# Refining a nanobody against an AlpA family transcriptional regulator

Target, an AlpA family transcriptional regulator: MNDIDYDKLSSMVADKVSSQIAEKLIQKTTKLTLSRPEVEVRIGFAPGSSAAREVMKDPKFPKPDAFSENGRDRWYTKDIDDYMESKRHARAKLAISAA

Starting nanobody, numbered sequentially rather than by an antibody scheme: EVQLVESGGGVVQPGGSLRLSCAASGFTFSDEVMYWYRQAAGIERELIASIRSAEFIFYVKSVKGRFTISRDNSENTMYLQMNSLRAEDTGLYYCAKREYYGGSGYYGDYPYDVYWGQGTLVTVSS

Modelled complex:
Amino acid sequence: MNDIDYDKLSSMVADKVSSQIAEKLIQKTTKLTLSRPEVEVRIGFAPGSSAAREVMKDPKFPKPDAFSENGRDRWYTKDIDDYMESKRHARAKLAISAA
Amino acid sequence: EVQLVESGGGVVQPGGSLRLSCAASGFTFSDEVMYWYRQAAGIERELIASIRSAEFIFYVKSVKGRFTISRDNSENTMYLQMNSLRAEDTGLYYCAKREYYGGSGYYGDYPYDVYWGQGTLVTVSS
């Protein structure tokens, strides 16, 4: 006889639903696209700083292929976040090698 | 070599529809944001729509709700469905791709070249 663990199933469903709800709320409160000053702040620098410019010189830095309503170039927020995550991962790997 | 070939232009009455196609080759089509521009007589080319994917599409205000951009990555082809055409939509329609020069330039700009097709003429007249 195959008994379904309803407590475990209910917990799994609740976790998935909670994760989906949180994801949708984050999407609604996070701007889909960013202007240059917003990108500079998002990567951790004051707008217009030389440090932000150095990070953005990386050939792998995301291109501004999103657009405002008026057709001005913007960045997709997800691309910026993915780039920053890849830099954190690479930084952790380098620190391990140096140790 | 990058090649972009537009087709589907023609003469249509106001309120009519046309579907433009852009066949692409010489690059990894699925990796690129693709663009539609148009040029009326005596005016500079203007961006009218762009597509990265079905979730990342842009339209200028004058065509939003009337034009639909789409792409088929398996056929290396981009499309522009134009409905409710108006006389002001008359012009030469170009597909395009941008070629960026690595990361941002020294001045924080993102310089790029544009690869253009030959254009396909759309004439909306009564």

Every structure here is a computed model of target and binder together, and every binding outcome is predicted from those models, not measured.

## 1. F56S

Where does the F56S variant land relative to the starting nanobody?

Prediction: On par. In the binder's CDR2, F56 rests against target L32 and Y76, while serine reaches only Y76. Nearby, binder F58 gains contact with target T33 and A66, which may offset the loss of the ring. The starting design remains the running best.

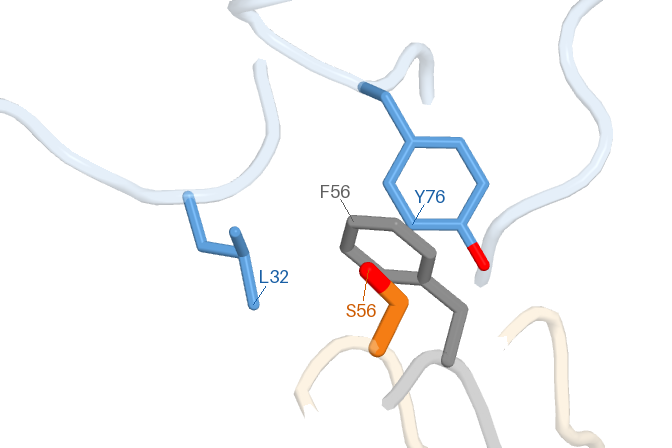
F56S beside target L32 and Y76, with the old side chain gray, the new one orange and target residues blue. Only one of the repeated predictions is pictured each time, with dashes for its possible hydrogen bonds; only those that persist from model to model count as bonds in the text.

## 2. Y110W

Is this binder improved by Y110W?

Prediction: It appears not; little changes. Y110 in CDR3 lies against target M56, K63, P64 and W75 and hydrogen-bonds to the M56 backbone. Tryptophan keeps that packing and adds target F61 but loses the bond, apparently an even trade. Tyrosine stays.

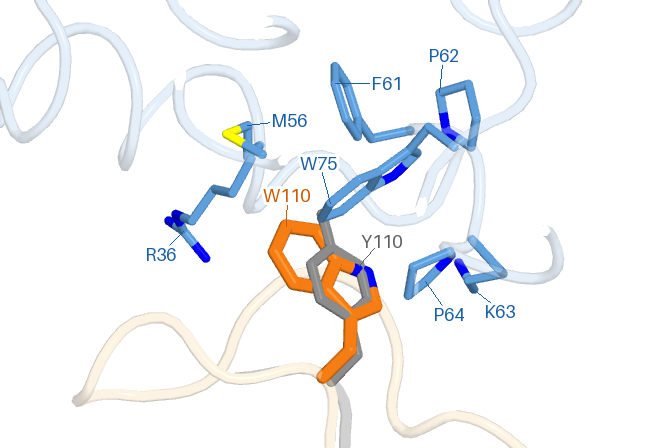
Y110W among target M56, F61, K63, P64 and W75.

## 3. R98S

Is R98S an upgrade?

Prediction: No, a large downgrade. R98 in CDR3 leans on target F67 and forms a salt bridge with target D73. Serine is short and uncharged, so it probably does neither job, though the variant cannot be placed reliably on the target. Arginine stays.

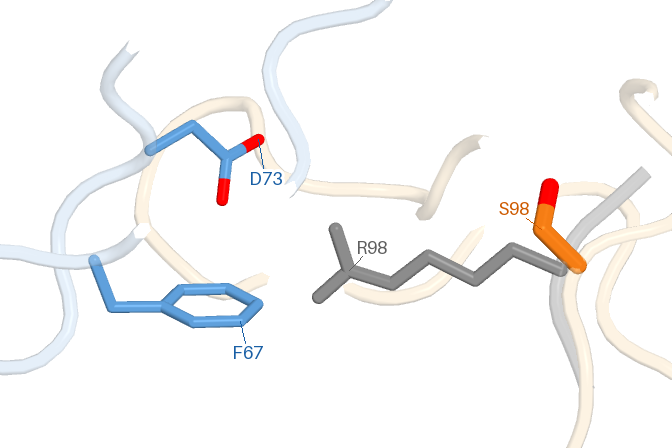
R98S overlaid on the earlier pose, near target F67 and D73.

## 4. R98Y

Which direction does predicted binding move with R98Y?

Prediction: Sharply downward. Again no dependable complex emerges, and arginine is kept. Tyrosine could in principle pack against target F67, but it offers no positive charge to target D73, suggesting that bulk alone cannot replace arginine.

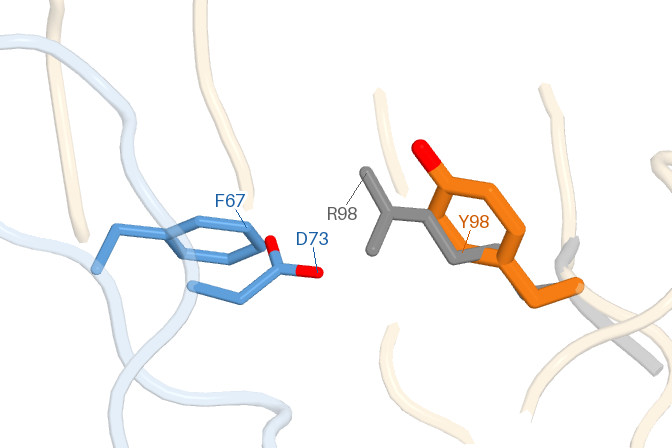
R98Y overlaid on the earlier pose, near target F67 and D73.

## 5. R52K and R98S

Where does the variant with R52K and R98S land relative to the running best?

Prediction: Far below it. R52 in CDR2 touches target Y76 and forms a salt bridge with target D79. Lysine keeps the charge, but the modeled complex is too uncertain to show its contacts. R98S alone already causes a large drop, so this says little about R52K. Neither is kept.

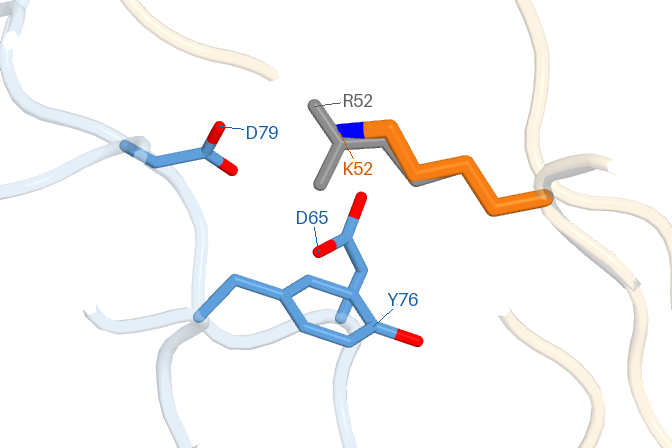
R52K overlaid on the earlier pose, near target D65, Y76 and D79.

## 6. Y106E and G108R

Is this binder improved by Y106E together with G108R?

Prediction: It appears not; the result is much the same. In CDR3, position 106 makes no lasting target contact as either residue, and R108 loses glycine's backbone hydrogen bond to target R36. Backbone bonds from binder G102 and S104 also go, perhaps balanced by gains such as a bond from binder Y100 to the target P64 backbone. Both substitutions are dropped.

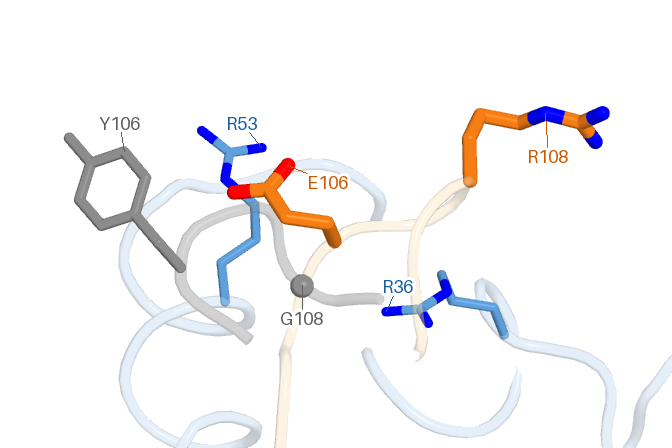
G108R and Y106E with target R36 and R53, the old binder overlaid on the new pose.

## 7. Y100M

Is Y100M an upgrade?

Prediction: No, a downgrade. Y100 in CDR3 sits against target K63 and P64, whereas the methionine variant finds no convincing placement. A flat ring plausibly suits the proline and the lysine's hydrocarbon stem better than a flexible chain does. Tyrosine stays.

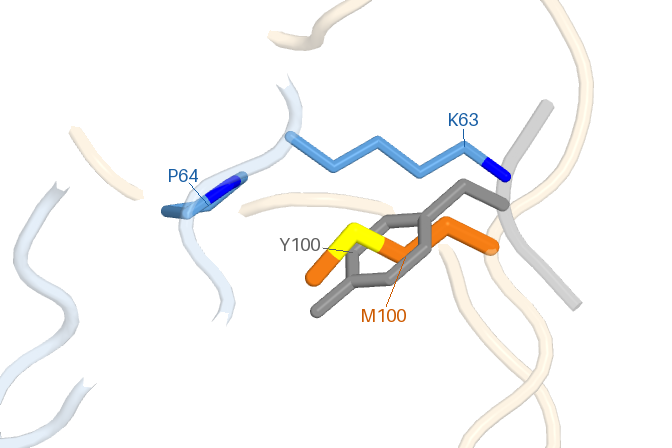
Y100M beside target K63 and P64.

## 8. R52H

Which direction does predicted binding move with R52H?

Prediction: Nowhere; it stays about flat. Histidine still touches target Y76 and replaces the salt bridge to target D79 with a hydrogen bond and packing. A polar partner for D79 may therefore be enough, although contacts also shift elsewhere. The running best keeps arginine.

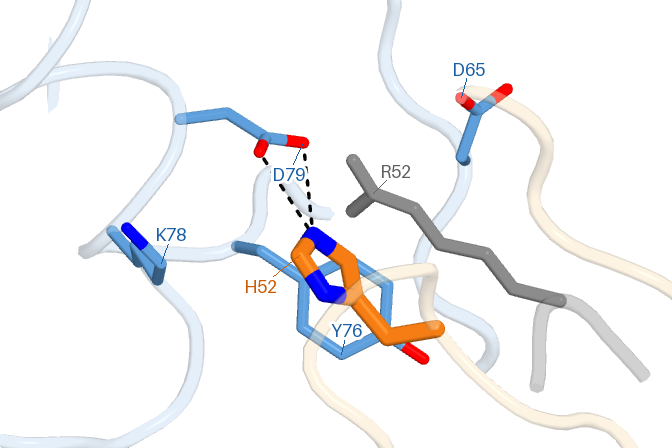
R52H among target D65, Y76, K78 and D79.

## 9. F58Q

Where does the F58Q variant land relative to the running best?

Prediction: Far above it. F58 in CDR2 touches only target F67, while glutamine lies along both A66 and F67 of that strand. Binder Y35 trades its contact with F67 for a hydrogen bond to the target D65 backbone, and binder F56 and V60 reach target K78 and F67, respectively. A slimmer side chain may let the nanobody settle better against the strand. F58Q is carried forward.

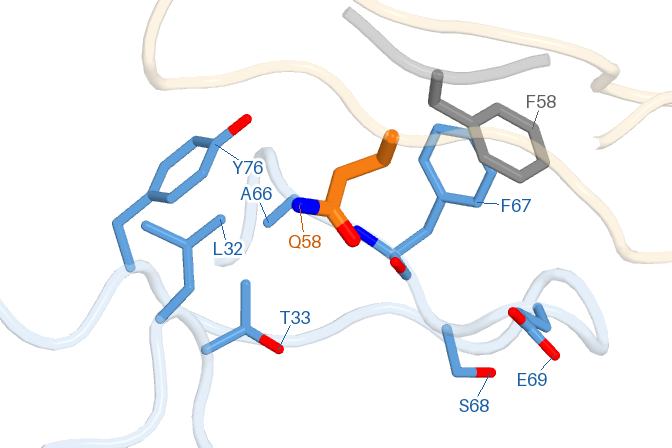
F58Q beside target A66, F67 and Y76.

## 10. Y100R

Is this binder improved by Y100R?

Prediction: It appears not; modeled binding worsens greatly. In the running best, Y100 covers target K63, P64 and D65 and hydrogen-bonds to the P64 backbone. With arginine, no trustworthy arrangement emerges. As with methionine, the missing ring is a likely cause, and a positive charge near K63 may add to the cost. Tyrosine stays.

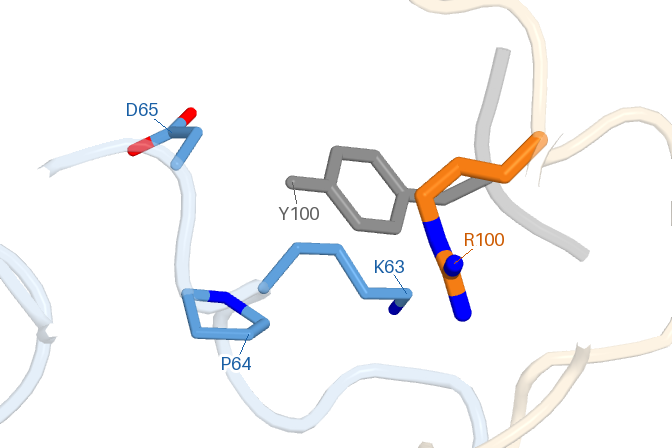
Y100R overlaid on the earlier pose, near target K63, P64 and D65.

## 11. V33T and D113K

Is the pairing of V33T and D113K an upgrade?

Prediction: Yes, an upgrade. In CDR1, threonine keeps valine's branched shape and its packing against target D65, and its hydroxyl adds a hydrogen bond to that aspartate. CDR3 position 113 has no stable target contact before or after. The new bond is a tempting explanation, but neither substitution is tested alone. Both join the running best.

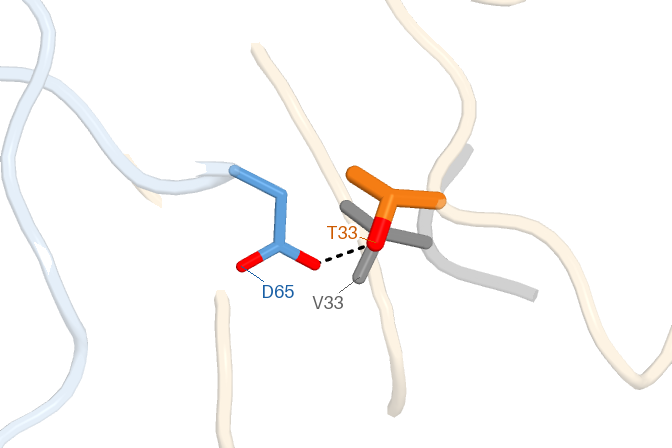
V33T beside target D65.

## 12. Y35H

Which direction does predicted binding move with Y35H?

Prediction: Downward. Y35 in CDR1 hydrogen-bonds to the backbone of target D65, whereas histidine only grazes that residue. The shorter side chain probably cannot span the gap. Tyrosine stays.

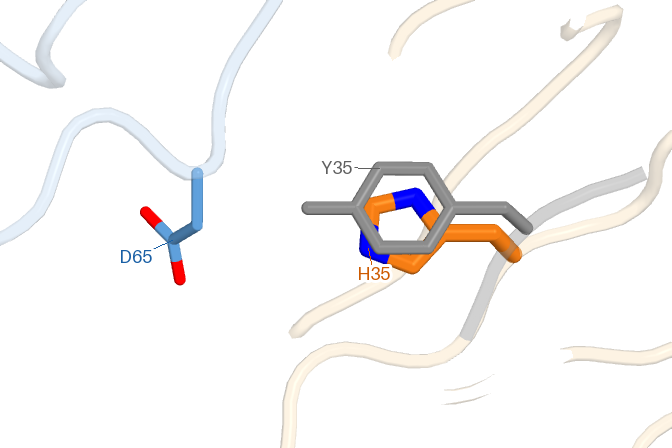
Y35H beside target D65.

## 13. T33K

Where does the T33K variant land relative to the running best?

Prediction: Below it. Lysine gives up threonine's hydrogen bond to the target D65 side chain, bonding instead to the D65 backbone and to target Y76. Despite the opposite charges, no salt bridge appears. The contacts do not clearly explain the drop, though a compact residue may fit better here. Threonine stays.

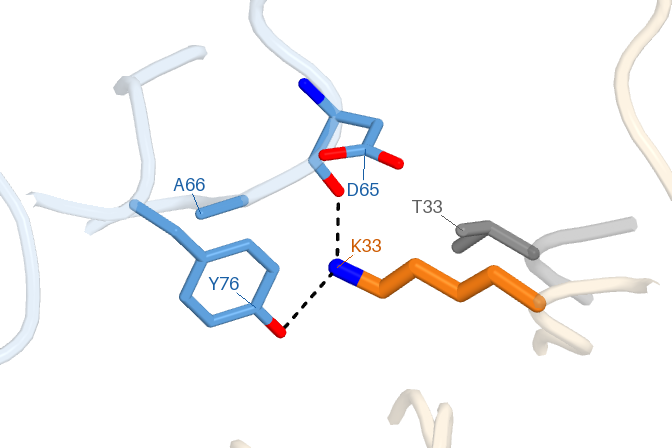
Binder T33K among target D65, A66 and Y76.

## 14. Q58M

Is this binder improved by Q58M?

Prediction: It appears not; the two are about level. Binder Q58 now contacts target A66, F67 and Y76, and methionine keeps these while adding target T33. This suggests that glutamine's advantage over phenylalanine owes more to its slender, flexible shape than to its polarity. Glutamine stays.

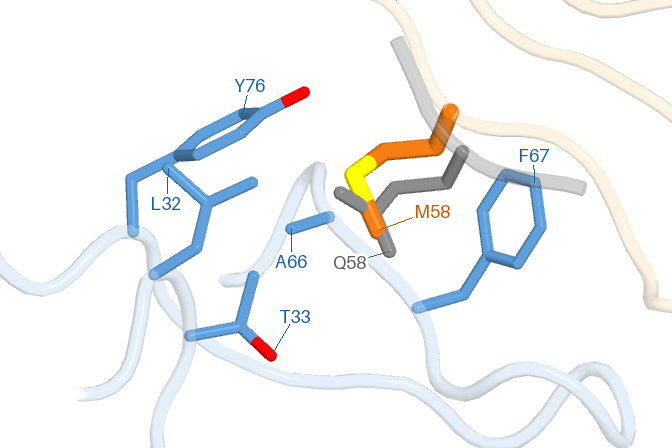
Q58M among target T33, A66, F67 and Y76.

## 15. P111A

Is P111A an upgrade?

Prediction: Yes, an upgrade. Neither residue at this CDR3 position holds a contact with the target, so the effect seems indirect. Binder Q58 and R98 gain hydrogen bonds to the backbones of target F67 and P64, respectively. The backbone of binder K61 switches its bond from the backbone of target E69 to its side chain, and some packing by binder R52 and V60 is lost. Removing proline's constraint may let the loop, and with it the interface, adjust. P111A is carried forward.

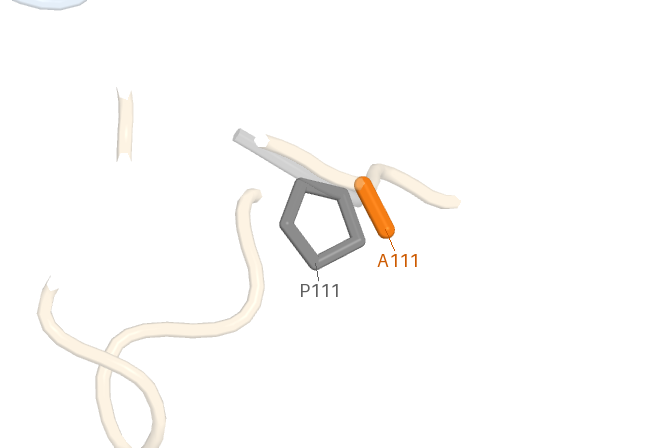
P111A, with no target residue close enough to be drawn.

## 16. F56P

Which direction does predicted binding move with F56P?

Prediction: Downward. Binder F56 lies against target Y76 and K78, and proline keeps only Y76. Binder R98 loses its bond to target P64, and binder K61 its packing against target E69. Since serine is tolerated here in the starting design, proline's backbone restriction is a likelier cause than the missing ring. Phenylalanine stays.

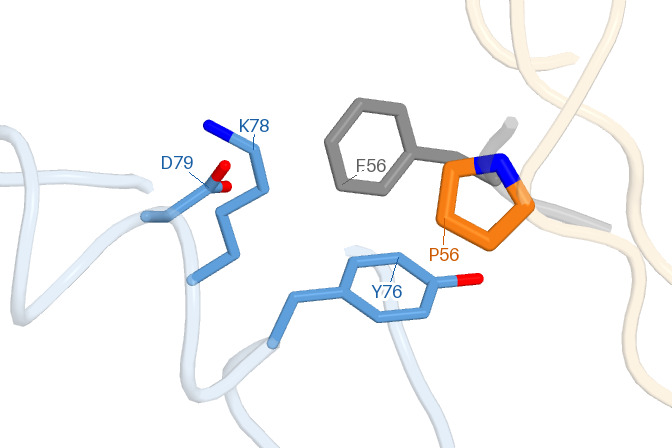
F56P near target Y76, K78 and D79.

## 17. S50D

Where does the S50D variant land relative to the running best?

Prediction: Far below it. S50 in CDR2 tucks against target F67, and the aspartate variant has no well-defined position on the target. Burying a larger, charged group against a hydrophobic ring, with target D65 nearby, is probably costly. Serine stays.

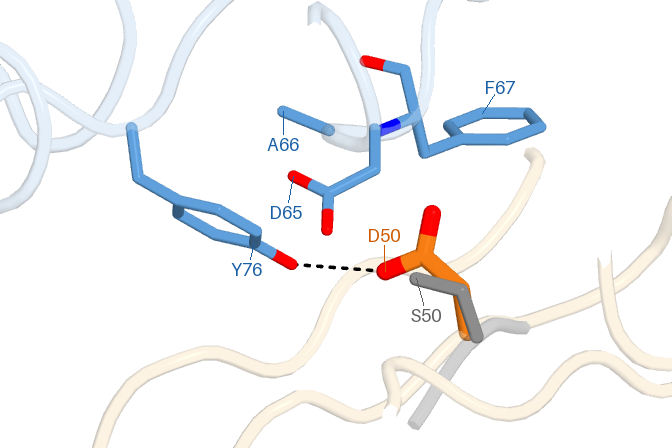
S50D overlaid on the earlier pose, near target D65, A66, F67 and Y76.

## 18. T33V and Q58R

Is this binder improved by T33V together with Q58R?

Prediction: It appears not; modeled binding worsens. Valine still touches target D65 but cannot hydrogen-bond to it. Arginine keeps glutamine's contacts and extends to target L32 and T33, while binder K61 and R98 lose their bonds to target E69 and P64. Either substitution could be responsible, and neither is kept.

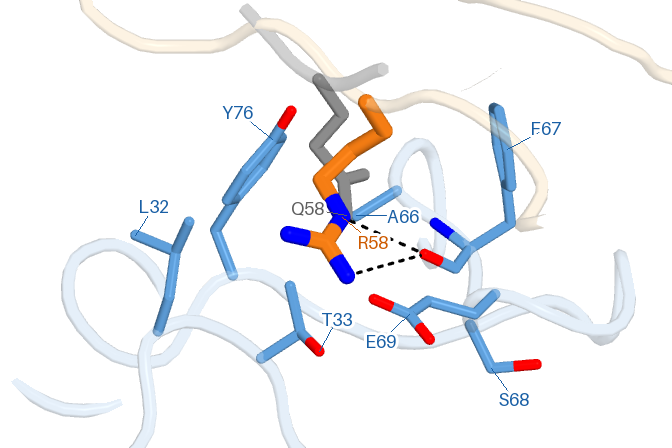
Q58R among target L32, T33, A66, F67 and Y76.

## What this target wants from a binder

The best design overall carries V33T, F58Q, P111A and D113K. It is predicted to bind far better than the starting nanobody, and its interface is modeled with confidence.

Final sequence: EVQLVESGGGVVQPGGSLRLSCAASGFTFSDETMYWYRQAAGIERELIASIRSAEFIQYVKSVKGRFTISRDNSENTMYLQMNSLRAEDTGLYYCAKREYYGGSGYYGDYAYKVYWGQGTLVTVSS

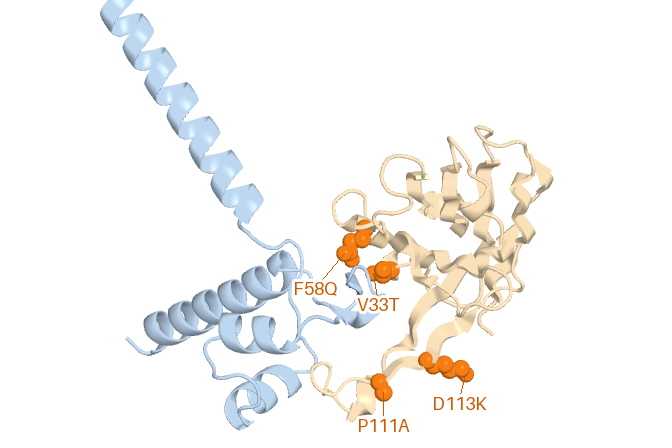
The whole final complex, with the target pale blue, the binder pale orange and side chains that differ from the start as orange spheres.

The predictions favor a binder that follows the target from K63 to E69, combining packing with hydrogen bonds to the target backbone. In CDR3, they favor arginine at 98 to pair with target D73, and tyrosine at 100 to meet target K63 and P64. Either tyrosine or tryptophan serves at 110, against target P64 and W75, and alanine is preferred to proline at 111.

Around target D65, the favored binder residues are a tyrosine at 35, long enough to reach the backbone, and a compact hydrogen-bonding threonine at 33, though its advantage over valine is never isolated. Around target F67, they are a small, neutral serine at 50 and a slender glutamine or methionine at 58. Binder position 52 can meet target D79 with either arginine or histidine.

The predictions argue against replacing binder R98 or Y100, shortening Y35, or placing aspartate at 50, lysine at 33, proline at 56 or phenylalanine at 58. Extra contacts alone do not reliably improve predicted binding; shape and charge must also suit the site.